User: The target is a TF-B3 domain-containing protein from Prunus, possibly just one domain of it, and the binder is a 71-residue minibinder.

Target: MAAPFERRLTETDTVGKLSLPIEWLRILPPIEQGSHEVKIYVSDGLGFYEFRCSTIKMGRYRKPFLQPEDWLKFVDHKGLKVGDKIILDSEPNDFIGSHFRIRAQKFNHEENKWVDV

Starting binder: NNESPAEEEARAERIIPGIIELLREIRRVLGMGPSEAEDRAIIRELRKYTPRQLEGLGFAVFIELKRLERQ

Co-folded model of the target and the binder:
Amino acid sequence: MAAPFERRLTETDTVGKLSLPIEWLRILPPIEQGSHEVKIYVSDGLGFYEFRCSTIKMGRYRKPFLQPEDWLKFVDHKGLKVGDKIILDSEPNDFIGSHFRIRAQKFNHEENKWVDV
Amino acid sequence: NNESPAEEEARAERIIPGIIELLREIRRVLGMGPSEAEDRAIIRELRKYTPRQLEGLGFAVFIELKRLERQ
Repeated sequence: MAAPFERRLTETDTVGKLSLPIEWLRILPPIEQGSHEVKIYVSDGLGFYEFRCSTIKMGRYRKPFLQPEDWLKFVDHKGLKVGDKIILDSEPNDFIGSHFRIRAQKFNHEENKWVDV
Repeated sequence: NNESPAEEEARAERIIPGIIELLREIRRVLGMGPSEAEDRAIIRELRKYTPRQLEGLGFAVFIELKRLERQ
């Protein structure tokens, strides 16, 4: 099974698109011919989010990314800042392949641990 | 990975309010009024399902809301 995508957010991640690892091309739903994007549906256990996913050519290969209009709504909703962490994973019971899970975490310095938000 | 029964129940209780809010949004988009009695009845039914089933339903309801908003 594919490993979760874990990332400490950079400044670019908090103001632009969220790039995904190339390995996620085999996990994400395919972009159909004649389309520029595919929608994925993500849950954080409390709410649901719709992210449009596109690809960009990086030399000889393509890299997927979440469009900023959708991704930044999530960033704002969760109050995420540089250094905060996200974990994006496949939804284990999704037979369509378009459903995912996300965790957003902030580091709690008083307890010296990551806390889900 | 299996959750304990307590963890499963807690996860279900976190999901149910979200589904209710989505259904309220659908009613609003369709021009329907609020119904607390309907909400309570739906909550009672949703408590019969596993967290996995509730998550599946949540996705389905959310996708339907997005379709309605695009009409």

Where is the site?

Advisor: It spans target strands carrying Y41, S43, F48, E50, E91 and R101, and loops carrying L46 and F95. Binder helices 1 and 3 face it. Every structure and binding outcome here is predicted rather than measured.

User: Round 1 makes R14->V in helix 1 and F59->L in helix 3. R14 rests on target L46, and F59 on target Y41, V42, S43, F48 and H99. Would this variant be preferred over the starting design?

Advisor: Yes, it is predicted to bind better and becomes the running best. V14 keeps target L46, while L59 trades S43 for I96. Binder R52 gains a salt bridge to target E91. Valine may suit the nonpolar L46 better than arginine, though either replacement could be responsible.

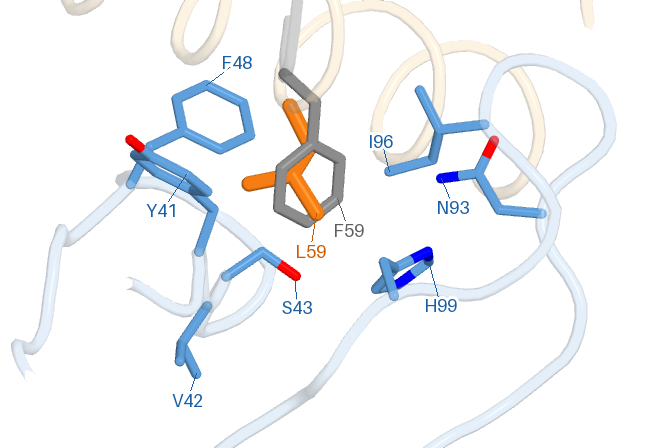
F59->L near target Y41, F48 and H99, with the old side chain gray, the new one orange and target residues blue. Here and below, any dashes link polar atoms that lie close in one sampled model; some don't hold up in repeat predictions, and the text doesn't count them.

User: Round 2 tries E55->L and I63->Y in helix 3. E55 hydrogen-bonds to target S43 and the G45 backbone and pairs with R101; I63 touches target Y41 and I96. Do they do anything to predicted binding?

Advisor: Yes, they greatly weaken it in the predictions. L55 merely touches target G45, and Y63 only Y41. Leucine can form neither the hydrogen bonds nor the salt bridge, a likely cost.

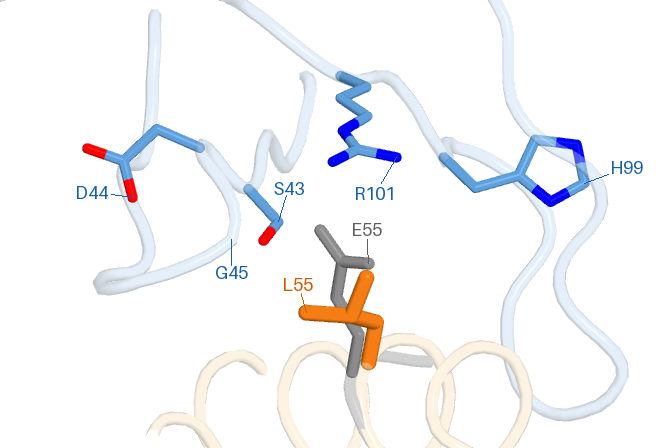
E55->L beside target S43, G45 and R101.

User: Round 3 brings L22->F in helix 1, against target F48, and L59->I, amid target Y41, V42, F48, I96 and H99. Is the predicted binding weaker or stronger?

Advisor: Much stronger, by prediction, so this is the new running best. F22 stays on target F48, I59 exchanges I96 for S43, and binder R11 settles against target G45 and L46. Aromatic packing and a better-fitting branched side chain are both plausible contributors.

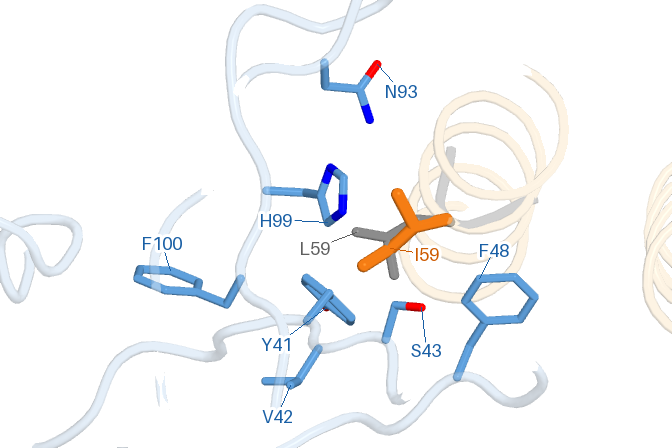
L59->I among target Y41, V42, S43, F48 and H99.

User: Round 4 pairs I59->M with F62->W in helix 3. I59 has the contacts just described, and F62 lies across target Y41, F48, Y49 and E50. Is this expected to be a stronger binder or a weaker one?

Advisor: A weaker one, by prediction. Both keep their partners and M59 adds target I96, but binder R11 and V14 lose target L46. The longer or bulkier side chains may shift how helix 1 sits.

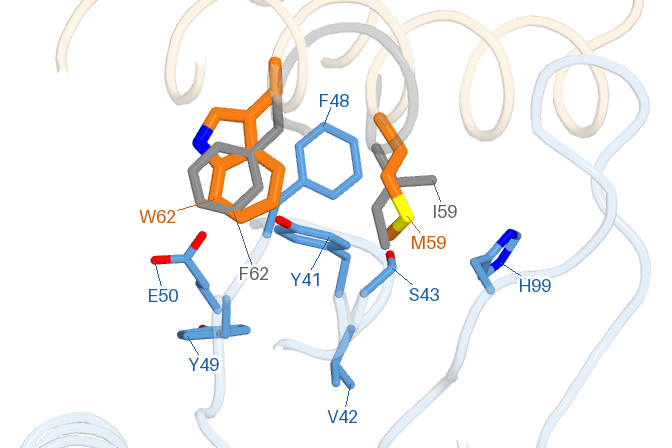
I59->M and F62->W against target Y41, F48 and E50.

User: Round 5 puts leucine at the same positions on the target's Y41 and F48 patch: I59->L and F62->L. Harmful or helpful?

Advisor: Neither; it is computed to be roughly neutral, and the running best stays. L59 keeps the same partners, but L62 retains only target Y41, and binder R70 loses its salt bridge to target E50. New packing of binder I15 on target L46 and F48 may compensate.

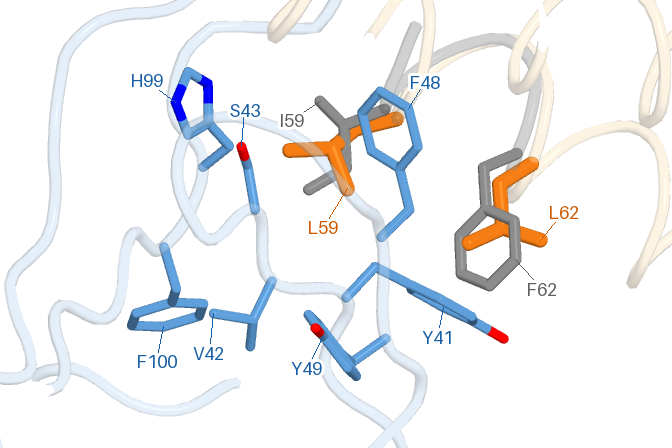
I59->L and F62->L near target Y41, F48 and Y49.

User: Round 6 is E55->M and F62->Y. E55 bonds to target S43 and R101, and F62 covers target Y41 and F48 through E50. Would this be preferred over the running best?

Advisor: No, the running best is predicted to bind far better. M55 touches target S43 and R101 without bonding to them, Y62 loses E50, and binder I59 leaves target Y41 and V42. Methionine probably cannot stand in for the charged group, and the added hydroxyl may also disturb packing.

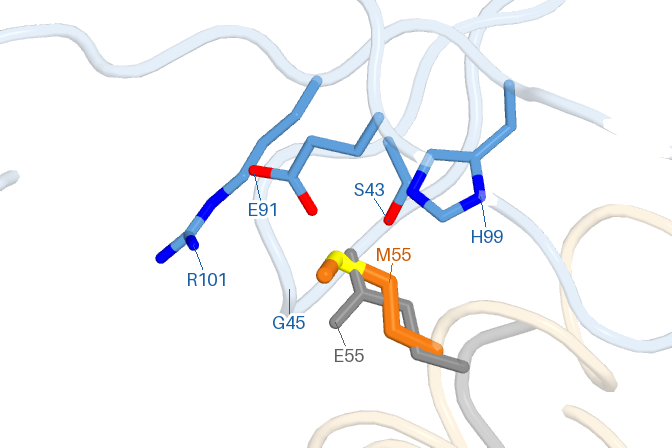
E55->M near target S43 and R101.

User: Round 7 makes L57->Q and G58->Y in helix 3. L57 leans on target F95, and G58 grazes target F48. Does the modelled binding change?

Advisor: Yes, it is expected to weaken sharply. No reliable pose emerges, so the new contacts are unknown. Tyrosine may not fit where glycine sits, and glutamine is a more polar partner for target F95.

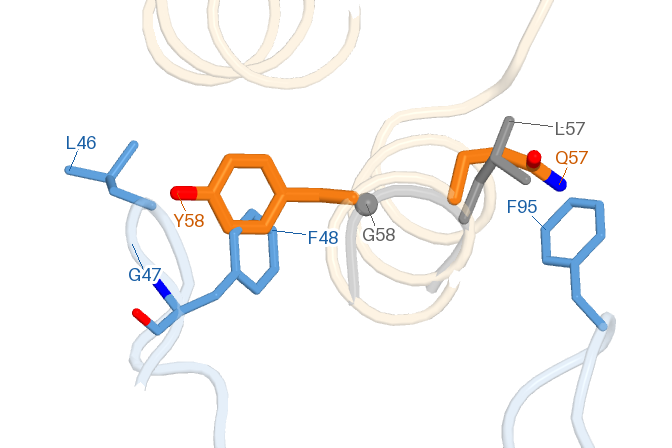
L57->Q and G58->Y near target F48 and F95, with the variant laid onto the earlier design's pose.

User: Round 8 tries R52->L and E55->D, where helix 3 forms salt bridges to target E91 and R101 respectively. Is it predicted to be weaker or stronger?

Advisor: Much weaker, as computed. L52 hardly reaches the target. D55 keeps the bonds to target S43 and R101, but loses glutamate's packing and sits near the like-charged E91. Without arginine to offset it, that repulsion may matter.

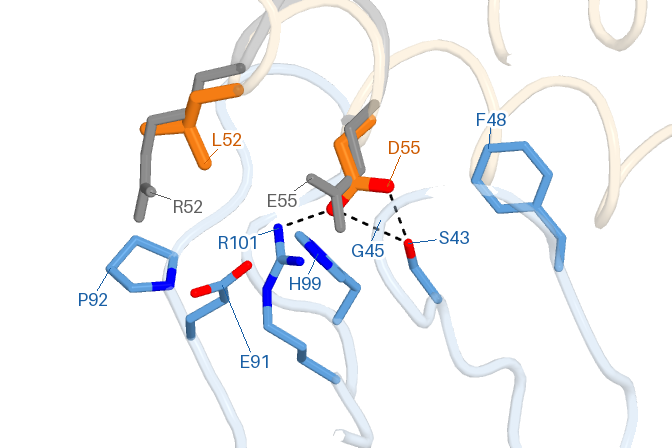
E55->D and R52->L near target S43, E91 and R101.

User: Round 9 has F22->Y, on target F48, and Q53->Y in helix 3, where glutamine skims target D94 and F95. Is it modelled as a stronger binder or a weaker one?

Advisor: A far weaker one, in the predictions. Y22 still meets target F48, and Y53 and binder A60 now pack against target F95. These contacts don't explain the drop.

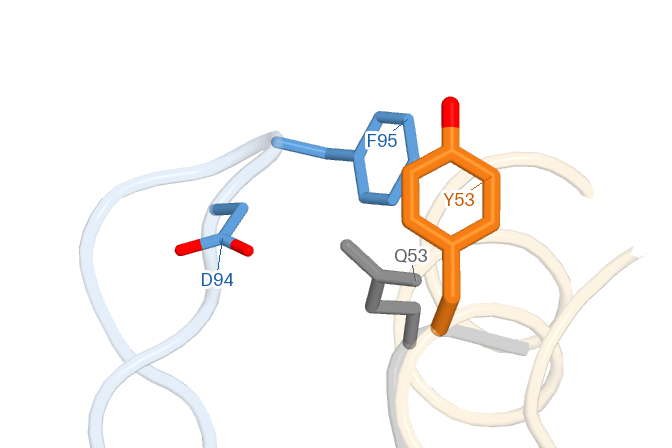
Q53->Y beside target D94 and F95.

User: Round 10 combines E55->W, at the glutamate bonded to target S43 and R101, with G58->V, at the edge of target F48. Harmful or helpful?

Advisor: Harmful, as modelled. W55 spreads over target S43, G45, L46, G47 and H99, while V58 scarcely touches F48. Binder R11 loses target G45 and L46. The broad ring apparently fails to repay the lost polar bonds and may displace helix 1.

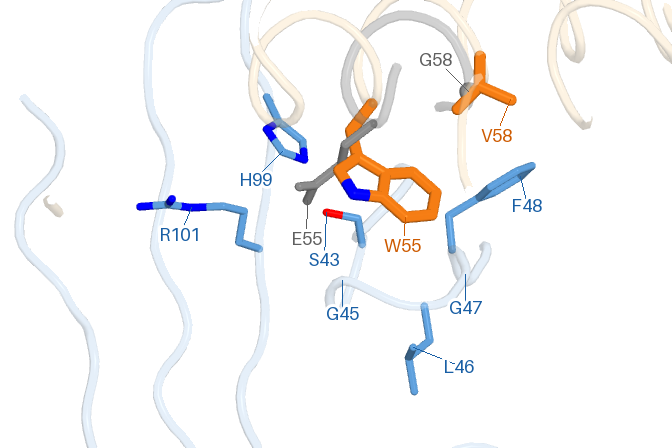
E55->W and G58->V near target S43, L46, F48 and R101.

User: Round 11 makes L57->M and A60->V, which rest on target F95 and I96 respectively. Would this be preferred?

Advisor: No, the running best is expected to bind better. Each keeps its partner on the target loop, so the contacts offer no clear reason.

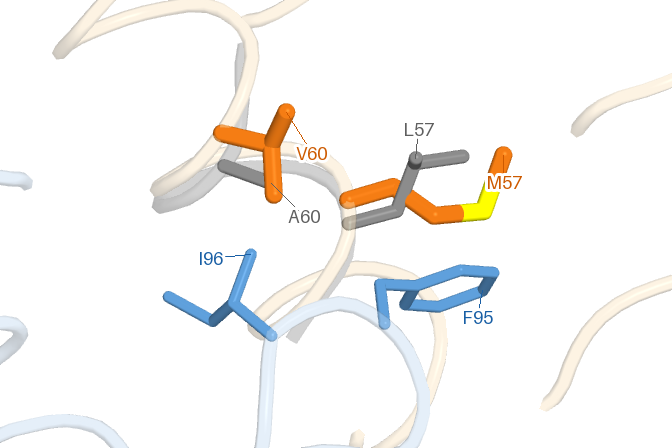
A60->V and L57->M beside target F95 and I96.

User: Round 12 is L57->I, on target F95, and I59->L, on the patch around target Y41 and F48. Do such small changes do anything?

Advisor: Yes, they weaken predicted binding. Both keep their partners and L59 adds target I96, but binder G56 loses a backbone hydrogen bond to target N93. Since I59->L also appears in the neutral round 5, branching near the backbone at 57 is a suspect, though unproven.

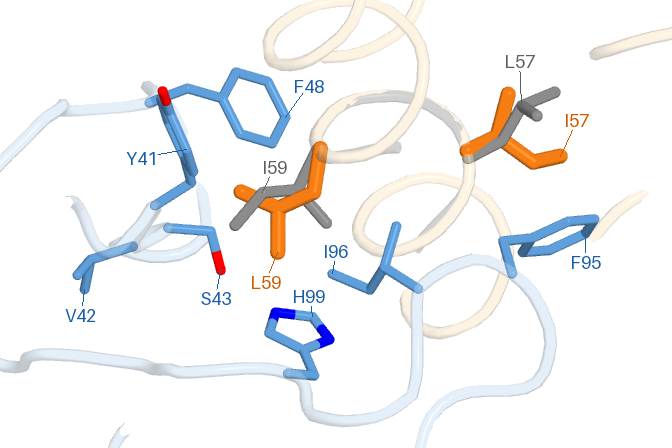
I59->L and L57->I near target Y41, F48, F95 and I96.

User: Round 13 tries E55->T and I63->L. E55 holds target S43 and R101, and I63 touches target Y41. Is the computed binding weaker or stronger?

Advisor: It is expected to be considerably weaker. T55 only brushes the target. L63 keeps target Y41, but binder I59 loses it. Threonine is polar, yet uncharged and probably too short to do glutamate's job.

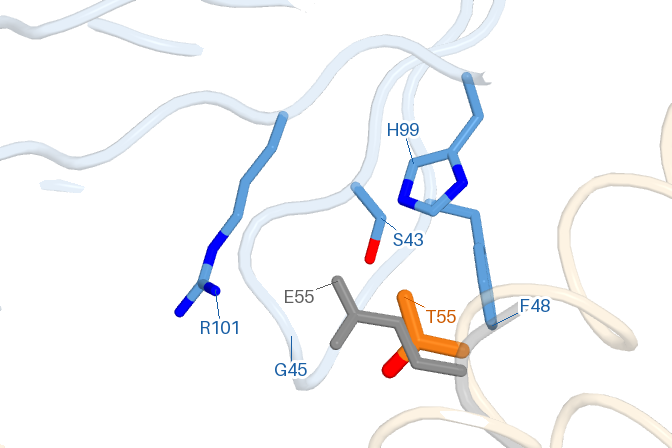
E55->T near target S43, G45 and R101.

User: Round 14 makes R52->T and K66->W. R52 pairs with target E91, while K66, farther along helix 3, lies against target Y41 and E50. Is a stronger binder expected, or a weaker one?

Advisor: A much weaker one, by prediction, with no dependable pose. Each replacement removes a positive charge beside a target glutamate, which could explain it.

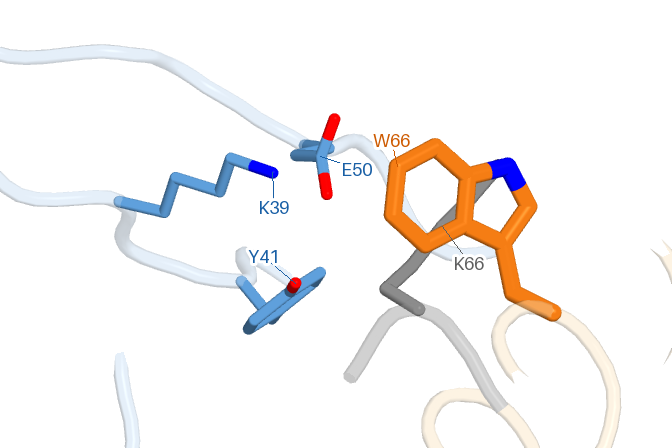
K66->W near target K39, Y41 and E50.

User: Round 15 revisits those residues, next to target E91 and E50, with R52->I and K66->A. Harmful or helpful?

Advisor: Very harmful, as computed, and again the pose is uncertain. Small and large side chains at 66 both accompany a steep drop, suggesting that lost charge matters more than bulk, though position 52 could account for both results.

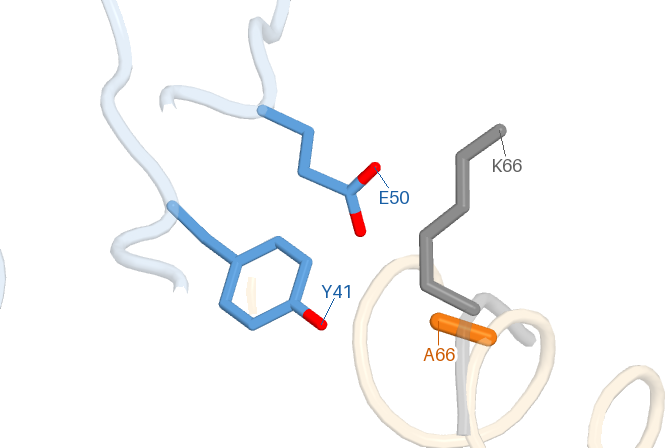
K66->A beside target Y41 and E50.

User: Round 16 brings G18->Q and L57->Y. G18, in helix 1, has no consistent target contact, and L57 rests on target F95. Would this be preferred?

Advisor: Yes, it is predicted to bind better and becomes the running best. Q18 hydrogen-bonds to the backbone of target L46 and packs against F48, while Y57 stays on F95. Glutamine adds reach and favors a helix more than glycine does, and tyrosine offers ring-to-ring packing. Either could help.

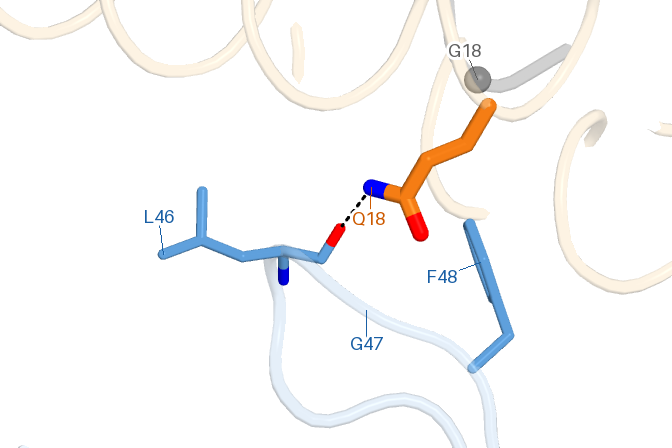
G18->Q beside target L46, G47 and F48.

User: Round 17 is A60->E and F62->M. A60 lightly touches target F95 and I96, and F62 spans target Y41, F48, Y49 and E50. Does the expected binding change?

Advisor: Yes, it weakens markedly in the predictions. Both keep their neighbors, but binder G56 and R70 lose hydrogen bonds to target N93 and Y41. A charge beside the nonpolar loop residues may be unwelcome, though methionine could share the blame.

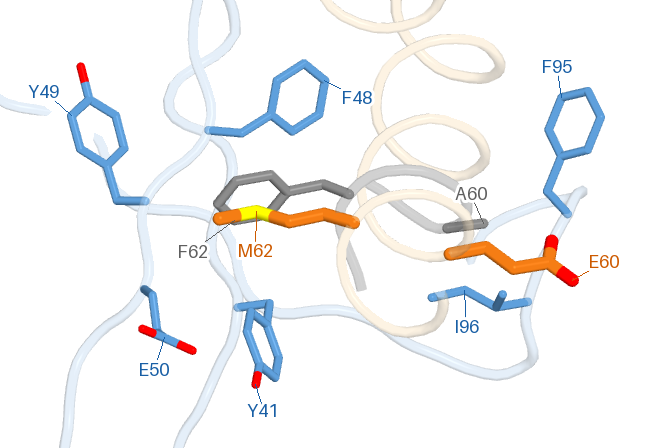
F62->M and A60->E near target Y41, F48, F95 and I96.

User: Round 18 pairs E55->L with F62->Y, replacing the partner of target S43 and R101 and the ring over target Y41 and F48. Is it predicted to be weaker or stronger?

Advisor: Weaker, by prediction. L55 makes only glancing contact. Y62 gains a hydrogen bond to the backbone of target E50, but binder I59 leaves target Y41 and V42, as in round 6. That repeat hints that tyrosine shifts the packing, on top of the cost of losing glutamate.

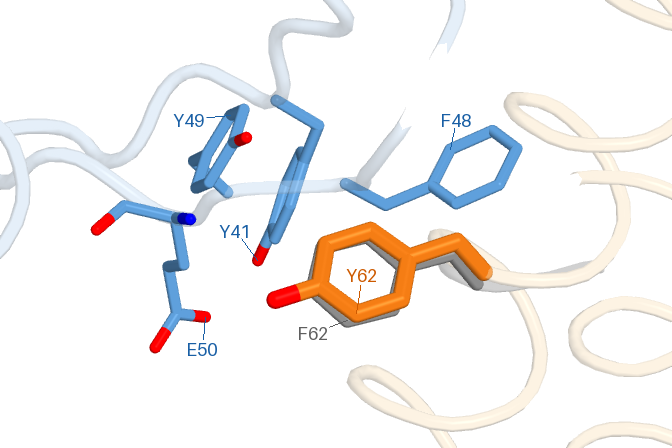
F62->Y against target Y41, F48, Y49 and E50.

User: Round 19 makes F22->L, on target F48, and R70->K. R70, at the end of helix 3, hydrogen-bonds to target Y41 and pairs with E50, close to the like-charged K39. Is it computed to be a stronger binder or a weaker one?

Advisor: A weaker one, as modelled. L22 keeps target F48, but binder Q18 loses it. K70 drops both polar bonds while staying near target K39. Arginine's longer, forked side chain probably bridges this spot better, and the missing ring at 22 may also count.

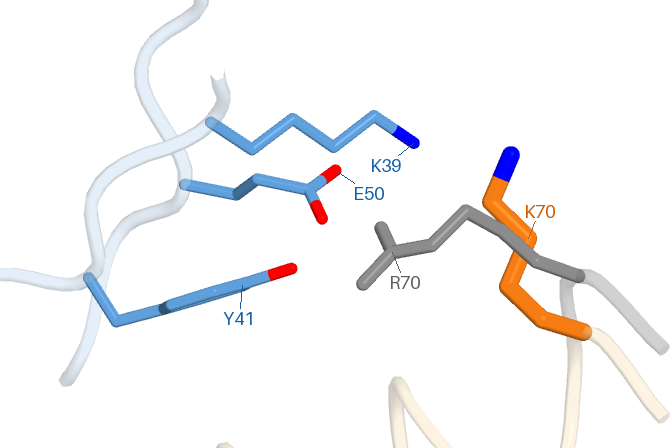
R70->K near target K39, Y41 and E50.

User: Which design is best overall, and what does this target want?

Advisor: The round 16 design, carrying R14->V, G18->Q, L22->F, L57->Y and F59->I. It is predicted to bind far better than the start, with a confidently modelled interface.

Final binder: NNESPAEEEARAEVIIPQIIEFLREIRRVLGMGPSEAEDRAIIRELRKYTPRQLEGYGIAVFIELKRLERQ

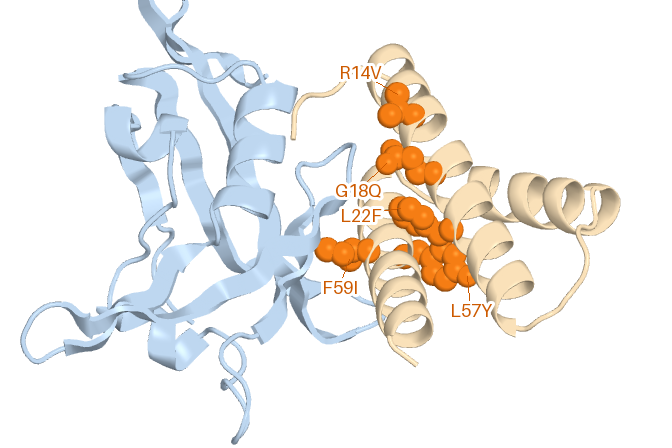
The final complex, with the target pale blue, the binder pale orange and side chains that differ from the start as orange spheres.

Replacements always come in pairs, so preferences at single positions are inferences. The predictions favor a nonpolar center over target Y41 and F48, formed by binder I59, F62, I63 and F22, although leucines at 59 and 62 together do about as well. Binder V14 and I15 cover target L46, Q18 bonds to its backbone, and Y57 rests on target F95.

Around that center, they favor long, complementary charged side chains: binder E55 for target S43 and R101, R52 for target E91, and K66 and R70 near target E50. Every variant replacing E55, R52 or K66 is predicted to fare worse. The predictions also argue against enlarging binder G58 or A60, or putting tryptophan or tyrosine at 62.